# Fitting a helical minibinder to ribonuclease H

A protein surface that mixes charge with exposed hydrocarbon poses a difficult chemical problem. Covering its nonpolar groups is favorable, but the charged groups beside them lose water in the process and need compensation. The site considered here, on ribonuclease H, was such a surface: largely helical, rich in glutamate and aspartate, and interspersed with hydrophobic and basic side chains.

The target sequence was: MIRFIATDGGYRSSTNIGAWAFVVEGDISIVDFGTEEGTTNQKMELKAIIEALKYAKNNFPNEEIGILSDSAYCVNGMNQRWFDKWVLNKWLNSKKEPVKNKELWQELIELDKEMNVKYIKIKGHNGDELNEIADFEVNRAMDLWEQKNIE

The starting design, a 66-residue minibinder, was: MKIEEMIEELEKQMRKFPRYFYEKYRKAKKAGASPEELKKLRKIFKKVYKIFLKEMKKLYKKLKKE

Predicted starting complex, target first:
């Protein structure tokens, strides 16, 4: 039986705040989130998956995990194993610069090696309710941060 | 009750509410709720959330004046 976890990340340039969130499918929903100043959408999408897998590793050991994400960047990167070529090229891109988000990718890959994970691309606007909740939690996290930090 | 304690309690409620909403939403979907009924539930969730934000903003303004 596969345990599904929806993830999402976002960034608001107007306030320079980003957020990640995940939502665990189950009888009692488990939701977590966090914020980060001066980040990007891609970083927050990666961070959401990383935090979801950390949670799953501690709470659902030996279960198959299904990550639901609308991020083609994250899903394709894992499923097409972009990192195999990055490792061969010492984590440099075609311009001989460090691969973008290298450290986050490395962290995700290490978690993936220790777990049984499937990465599933979804469209958020097509009614996946878990992803809709994750998206709401991302926006809620940024709203809460803004209430505390910006008048 | 102190403003700081009111803020802490409101933050707890804001954390709990999405979890309870997701549980109720999922149960309604399993019970055969129509797409329109599910849409109404999402609208209610957004309204309640906006109320929480408005109250949190008021409390932080009061705290800053102290």
């Amino acid at each position: 039986m596969i345990r599904f976890i929806a993830t999402d990340g976002g960034y608001r340039s107007s306030t320079n705040i980003g957020a990640w969130a995940f939502v665990v499918e189950g009888d009692i929903s488990i939701v977590d989130f966090g914020t980060e100043e001066g980040t990007t959408n891609q970083k927050m999408e990666l961070k959401a998956i990383i935090e979801a897998l950390k949670y799953a590793k501690n709470n659902f050991p030996n279960e198959e995990i299904g990550i639901l994400s609308d991020s083609a960047y994250c899903v394709n990167g894992m499923n097409q194993r972009w990192f195999d070529k990055w490792v061969l090229n010492k984590w440099l891109n075609s311009k001989k610069e460090p691969v973008k988000n290298k450290e986050l990718w490395q962290e995700l890959i290490e978690l993936d090696k220790e777990m049984n994970v499937k990465y599933i691309k979804i469209k958020g606007h097509n009614g996946d309710e878990l992803n809709e909740i994750a998206d709401f939690e991302v926006n809620r996290a940024m709203d809460l941060w803004e209430q505390k930090n910006i008048e | 009750m102190k403003i700081e304690e009111m803020i802490e309690e409101l933050e707890k409620q804001m954390r709990k509410f999405p979890r309870y909403f997701y549980e109720k939403y999922r149960k309604a979907k399993k019970a055969g709720a129509s797409p329109e009924e599910l849409k109404k539930l999402r609208k209610i969730f957004k309204k309640v959330y906006k109320i929480f934000l408005k109250e949190m903003k008021k409390l932080y303004k009061k705290l800053k004046k102290e």

All structures and binding outcomes below were predicted by computation, and none was measured. Each variant was compared with the parent sequence, meaning the best design up to that point.

## 1. E11W

The edit E11W was predicted to weaken binding. It replaced a glutamate in the binder's first helix with a bulky indole. Neither the starting design nor the variant could be placed reliably on the target, so no contact explained the loss, and Glu11 was retained.

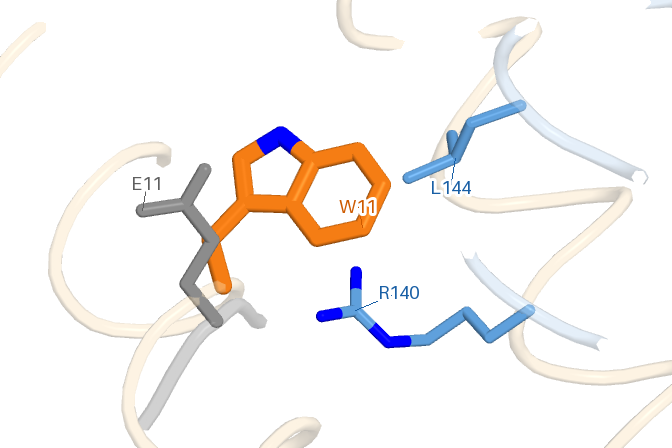
E11W near target Arg140 and Leu144, with the old binder laid onto the new pose, the old side chain in gray, the new one in orange and target residues in blue. Each close-up shows one of several predicted models, with close polar atoms joined by dashes; the discussion ignores those that don't recur across predictions.

## 2. E23D

With E23D, predicted binding was essentially unchanged. Aspartate preserved the negative charge at this first-helix position while shortening its reach by a methylene group. The binding geometry remained uncertain, and the edit was not kept.

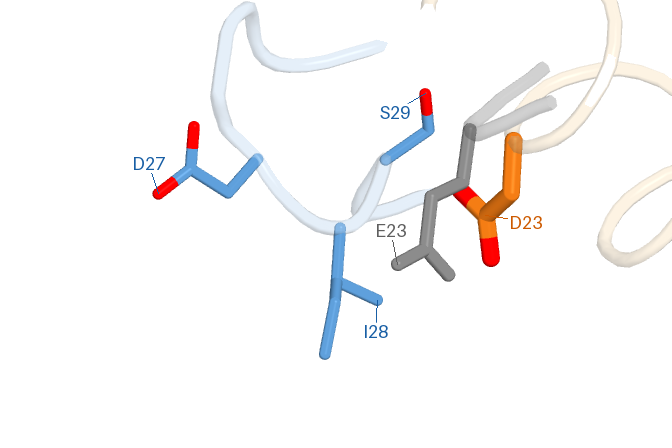
E23D beside target Asp27, Ile28 and Ser29.

## 3. E23N

E23N also left predicted affinity about where it was. A neutral amide replaced the carboxylate, but removing the charge did not settle the binder into a defined position. The starting design remained the parent sequence.

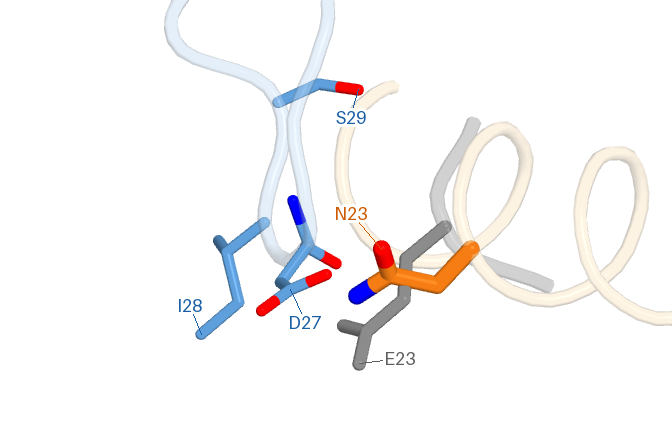
E23N with target Asp27, Ile28 and Ser29.

## 4. M14F

The edit M14F made no appreciable difference to predicted binding. A flexible hydrophobic side chain in the first helix became a rigid aromatic one, with no trustworthy arrangement of the complex in either case. The binder kept Met14.

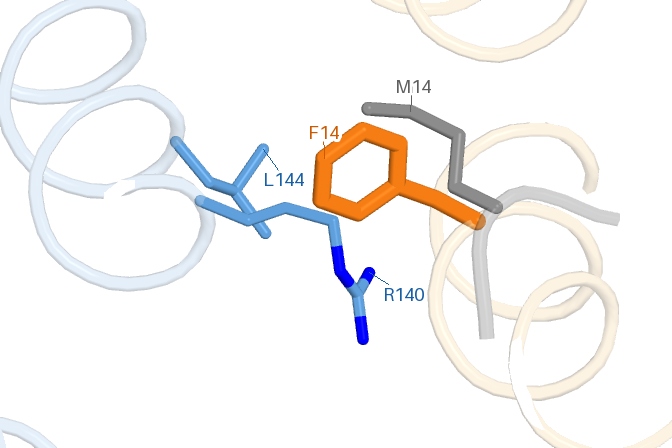
M14F near target Arg140 and Leu144.

## 5. Y60L

Predicted affinity decreased with Y60L. Leucine retained hydrophobic character near the end of the second helix but lacked tyrosine's flat ring and hydroxyl. The models were too uncertain to show which feature mattered, and the edit was discarded.

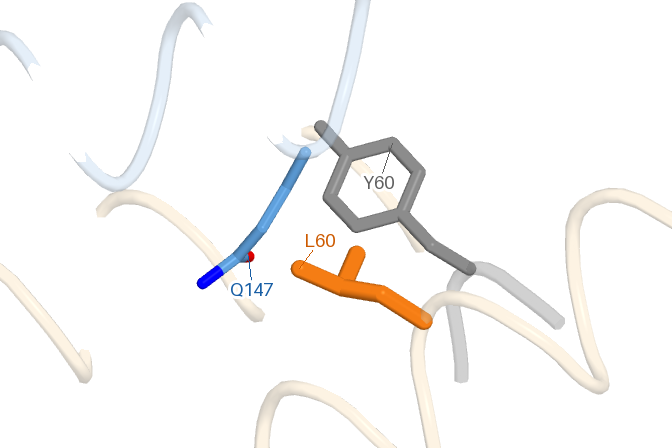
Y60L beside target Gln147, with the old binder superimposed on the new pose.

## 6. R15S+Y22F+K57G

Together, R15S+Y22F+K57G were predicted to strengthen binding, and the binder took up a well-defined position for the first time. In its first helix, Phe22 lay against target Glu129, Glu132 and Ile133, while Ser15 only grazed target Arg140. In its second helix, Gly57 made marginal contact with target Gln147.

Removing binder Arg15 may have relieved repulsion from target Arg140, and phenylalanine may have spared the cost of burying a hydroxyl. No edit was tested alone, however, so the gain belonged to the set. All three entered the parent sequence.

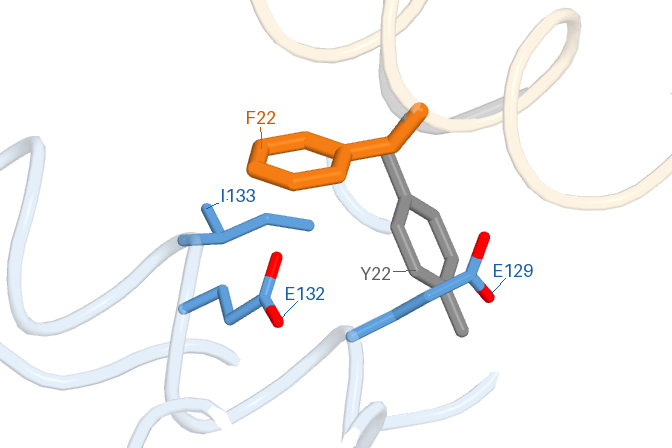
Y22F among target Glu129, Glu132 and Ile133, with the old binder laid onto the new pose.

## 7. Y60G+K61L+K64L

The modelled interaction became much weaker with Y60G+K61L+K64L. In the parent's second helix, Tyr60 had rested against target Gln147 and Lys148, Lys61 had brushed target Glu151, and Lys64 had hydrogen-bonded to the backbone of target Lys148. The variant no longer had a dependable placement and was dropped. Glycine removed the ring and tends to destabilize helices, making it a plausible cause, although this variant could not separate the edits.

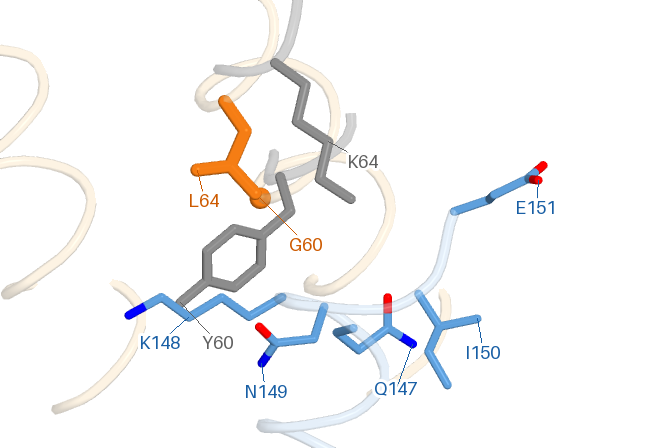
K64L and Y60G beside target Gln147 through Glu151, with the variant laid onto the earlier design's pose.

## 8. Y60F

On its own, Y60F sharply reduced predicted binding. Only the hydroxyl was removed from binder Tyr60, which had lain against target Gln147 and Lys148, yet the whole arrangement became uncertain. No hydrogen bond had been assigned to that hydroxyl, so the contacts did not explain the size of the loss. Tyrosine stayed.

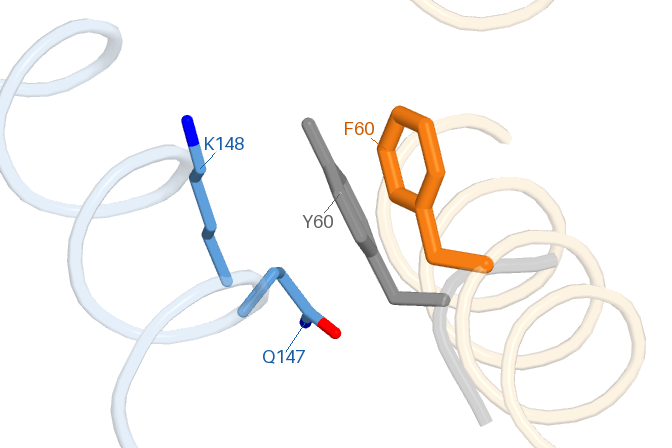
Y60F near target Gln147 and Lys148, with the variant superimposed on the earlier design's pose.

## 9. K64L

Predicted affinity increased with K64L. Binder Lys64 gave up its hydrogen bond to the backbone of target Lys148, and the leucine scarcely reached that residue. Elsewhere, however, binder Phe17 came to rest on target Phe136, and binder Tyr49 on target Asp143.

An exposed hydrogen bond often contributes little because water competes for both partners, and the benefit may have come from a shift in how the binder sat. Leu64 was carried forward.

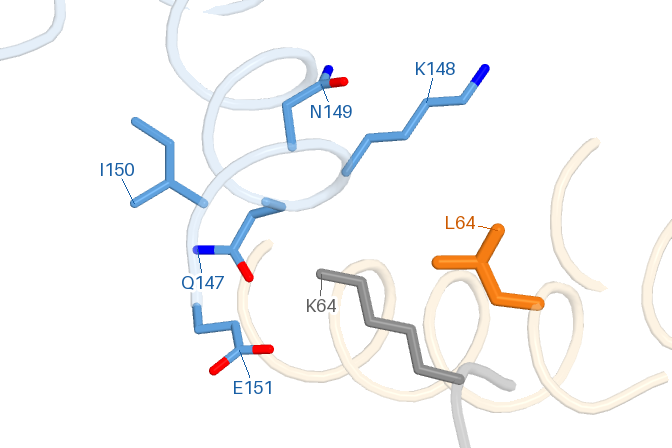
K64L alongside target Gln147 through Glu151.

## 10. Y60F

Repeated in the new parent sequence, Y60F was again predicted to weaken binding greatly. Binder Tyr60 had still been lying against target Gln147 and Lys148, and with phenylalanine the complex lost its defined geometry. Binder Leu64 had evidently not made this substitution tolerable, and the edit was rejected.

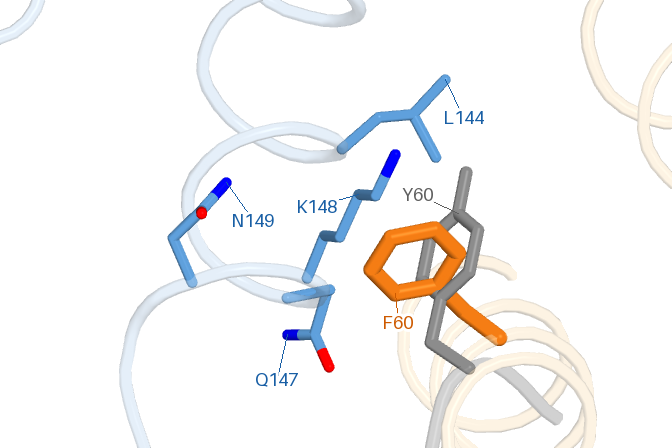
Y60F with target Leu144, Gln147, Lys148 and Asn149, the variant laid onto the earlier design's pose.

## 11. P18G

P18G improved predicted binding. In the binder's first helix, Pro18 had pressed against target Ile133 and Phe136, whereas glycine only skimmed Phe136. The surrounding contacts rearranged: binder Ser15 gained a hydrogen bond to target Glu137, binder Phe22 replaced binder Phe17 against target Phe136, and binder Arg26 took over from Phe22 against target Glu129.

Proline distorts helices and its ring occupies space, so its removal may have let the helix lie more comfortably on the target. Gly18 joined the parent sequence.

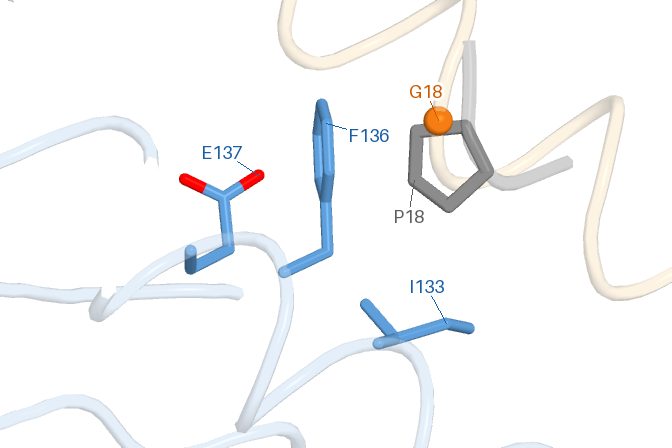
P18G facing target Ile133, Phe136 and Glu137.

## 12. E11S

The modelled interaction grew stronger with E11S. Binder Glu11 had leaned on target Leu144 and hydrogen-bonded through its backbone to target Arg140. Serine lost the packing but preserved the backbone bond and engaged Arg140 with its side chain as well.

Although glutamate might seem the natural partner for arginine, it had formed no salt bridge. A short polar group probably fitted better, consistent with the earlier result for tryptophan. Ser11 was kept.

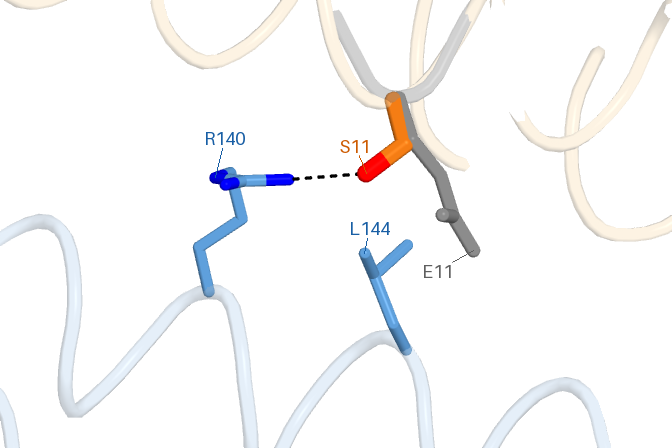
E11S next to target Arg140 and Leu144.

## 13. E23R+L64R

The pair E23R+L64R increased predicted affinity. Binder Glu23 had hardly reached target Glu129, but Arg23 formed a salt bridge with it and lay against both it and target Ile28. At the other end of the interface, binder Leu64 had only brushed target Lys148. Its replacement, Arg64, hydrogen-bonded to the backbone of target Gln147 and Lys148 and paired with target Glu151.

Arginine's reach and positive charge plausibly suited both acidic ends of the site, although the separate contributions were unknown. Both edits were carried forward.

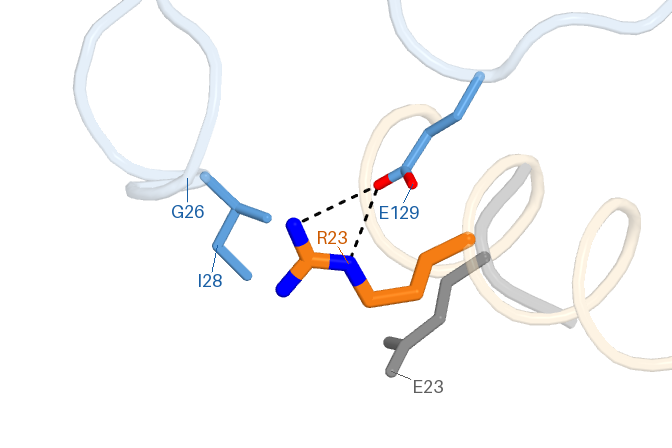
E23R with target Gly26, Ile28 and Glu129.

## 14. K2T+Y60F

Predicted binding was about the same with K2T+Y60F. Binder position 2, in a loop, made no lasting target contact as either residue. Binder Phe60 lay against target Gln147 and Lys148 as tyrosine had. Binder Arg19 also gained packing with target Val31, and the backbone of binder Leu53 a hydrogen bond to target Gln147, without net benefit.

The intervening edits may have secured the interface enough to tolerate losing the hydroxyl, though a contribution from K2T could not be excluded. The parent sequence was retained.

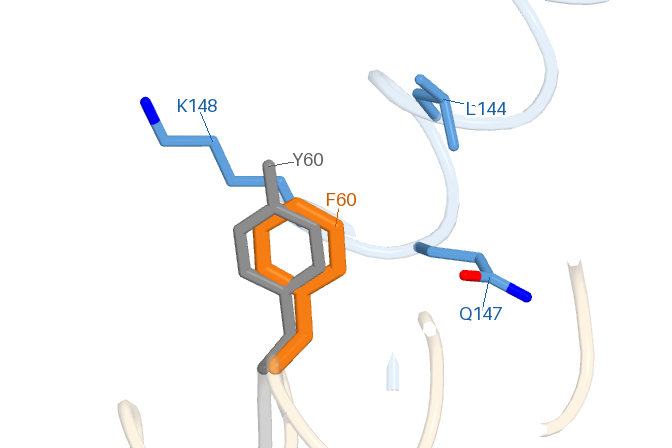
Y60F against target Leu144, Gln147 and Lys148.

## 15. V48T+Y60F

V48T+Y60F likewise left predicted affinity essentially unchanged. Neither valine nor threonine at position 48, in the binder's second helix, engaged the target consistently. Binder Phe60 preserved the packing against target Gln147 and Lys148, and the backbone bond from binder Leu53 to Gln147 reappeared. Tolerance of Y60F with different companion edits suggested that the ring was sufficient in this parent sequence. Neither edit was adopted.

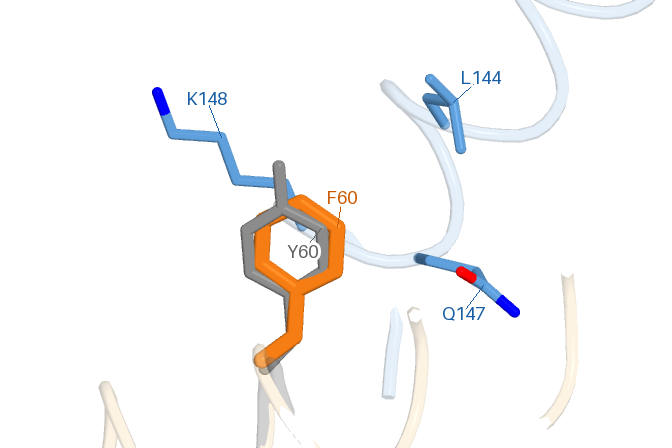
Y60F beside target Leu144, Gln147 and Lys148.

## 16. K29R

With K29R, the modelled interaction held steady. Lys29, in the binder's first helix, had glanced off target Asn126 and Gly127, and arginine made similarly faint contact with target Asp128. The charge was conserved and no salt bridge formed, which probably explained the lack of effect. Lysine remained.

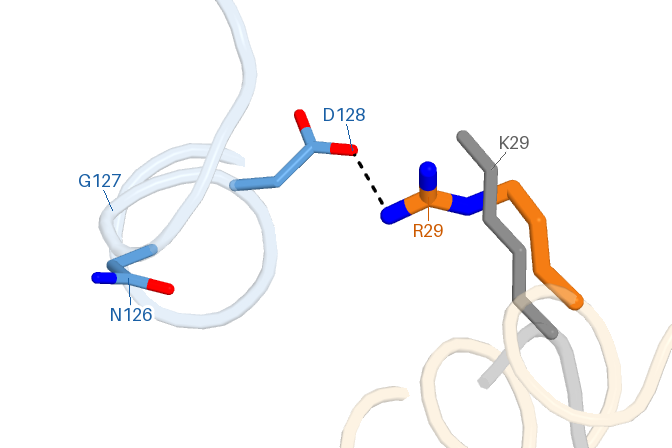
K29R near target Asn126, Gly127 and Asp128.

## 17. G18I

G18I caused a large decrease in predicted affinity. Where binder Gly18 had scarcely met target Phe136, isoleucine pressed on both that ring and target Arg140, while binder Arg23 lost its packing against target Glu129. The branched side chain may have wedged the helix away from the site. Glycine had now outperformed both proline and isoleucine, suggesting that close approach mattered more than local packing, and it was retained.

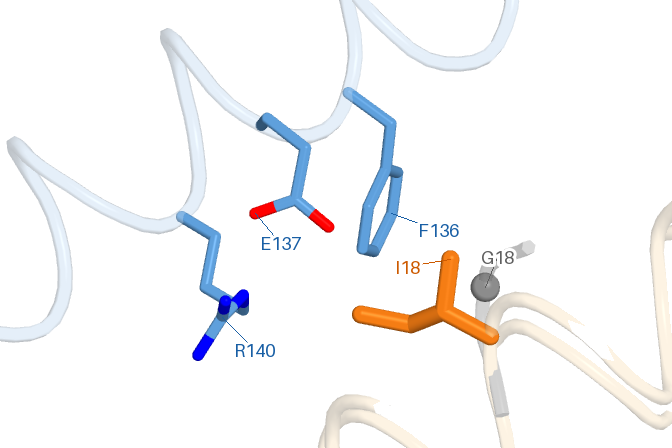
G18I facing target Phe136, Glu137 and Arg140.

## 18. R42M

R42M was predicted to weaken binding. Arg42, in the binder's second helix, had formed a salt bridge with target Glu132, whereas neutral methionine found no stable partner. New packing between binder Arg19 and target Val31 apparently did not make up for the lost ion pair, and the edit was discarded.

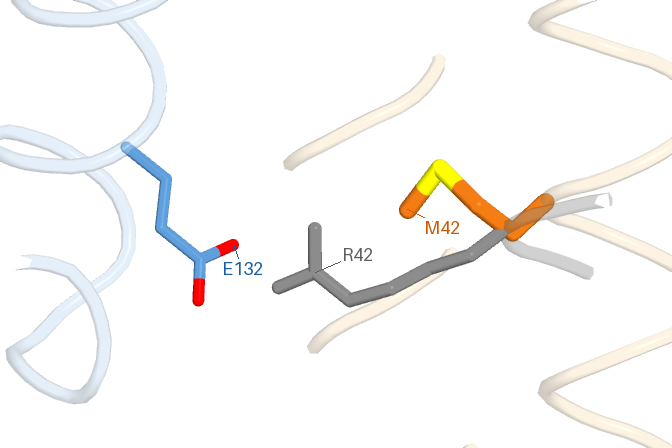
R42M opposite target Glu132.

## What the predictions favored

The best design was variant 13, whose predicted binding was far stronger than that of the starting design. It carried E11S+R15S+P18G+Y22F+E23R+K57G+K64R.

Its sequence was: MKIEEMIEELSKQMSKFGRYFFRKYRKAKKAGASPEELKKLRKIFKKVYKIFLKEMGKLYKKLRKE

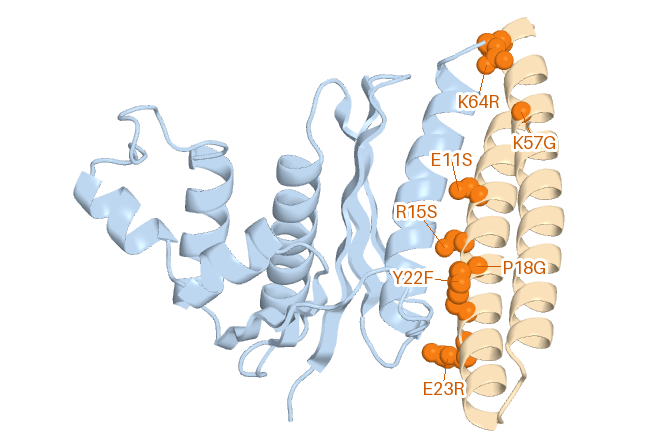
The whole final complex, with the target in pale blue, the binder in pale orange and side chains that differ from the start as orange spheres.

The predictions favored a hydrophobic center flanked by positive charge. Binder Phe22, Phe45 and Tyr49 gathered around target Phe136, while binder Met14 and Met56 covered target Leu144. At one end, binder Arg23, Arg26 and Arg42 paired with the target's acidic cluster of Asp128, Glu129 and Glu132, and binder Arg19 bonded to the backbone of target Ile28. At the other, binder Arg64 reached target Glu151. Many of these roles were inferred from the modelled structure without being tested individually.

Along the binder's first helix, the predictions favored small residues: Ser11 and Ser15 to hydrogen-bond with target Arg140 and Glu137, and Gly18 to leave room beside target Phe136. Binder position 60 was best served by an aromatic ring against target Gln147 and Lys148, with tyrosine more dependable than phenylalanine. The changes to avoid in the binder, by these predictions, were bulk at positions 11 and 18, loss of the ring at position 60, and removal of the positive charge at position 42.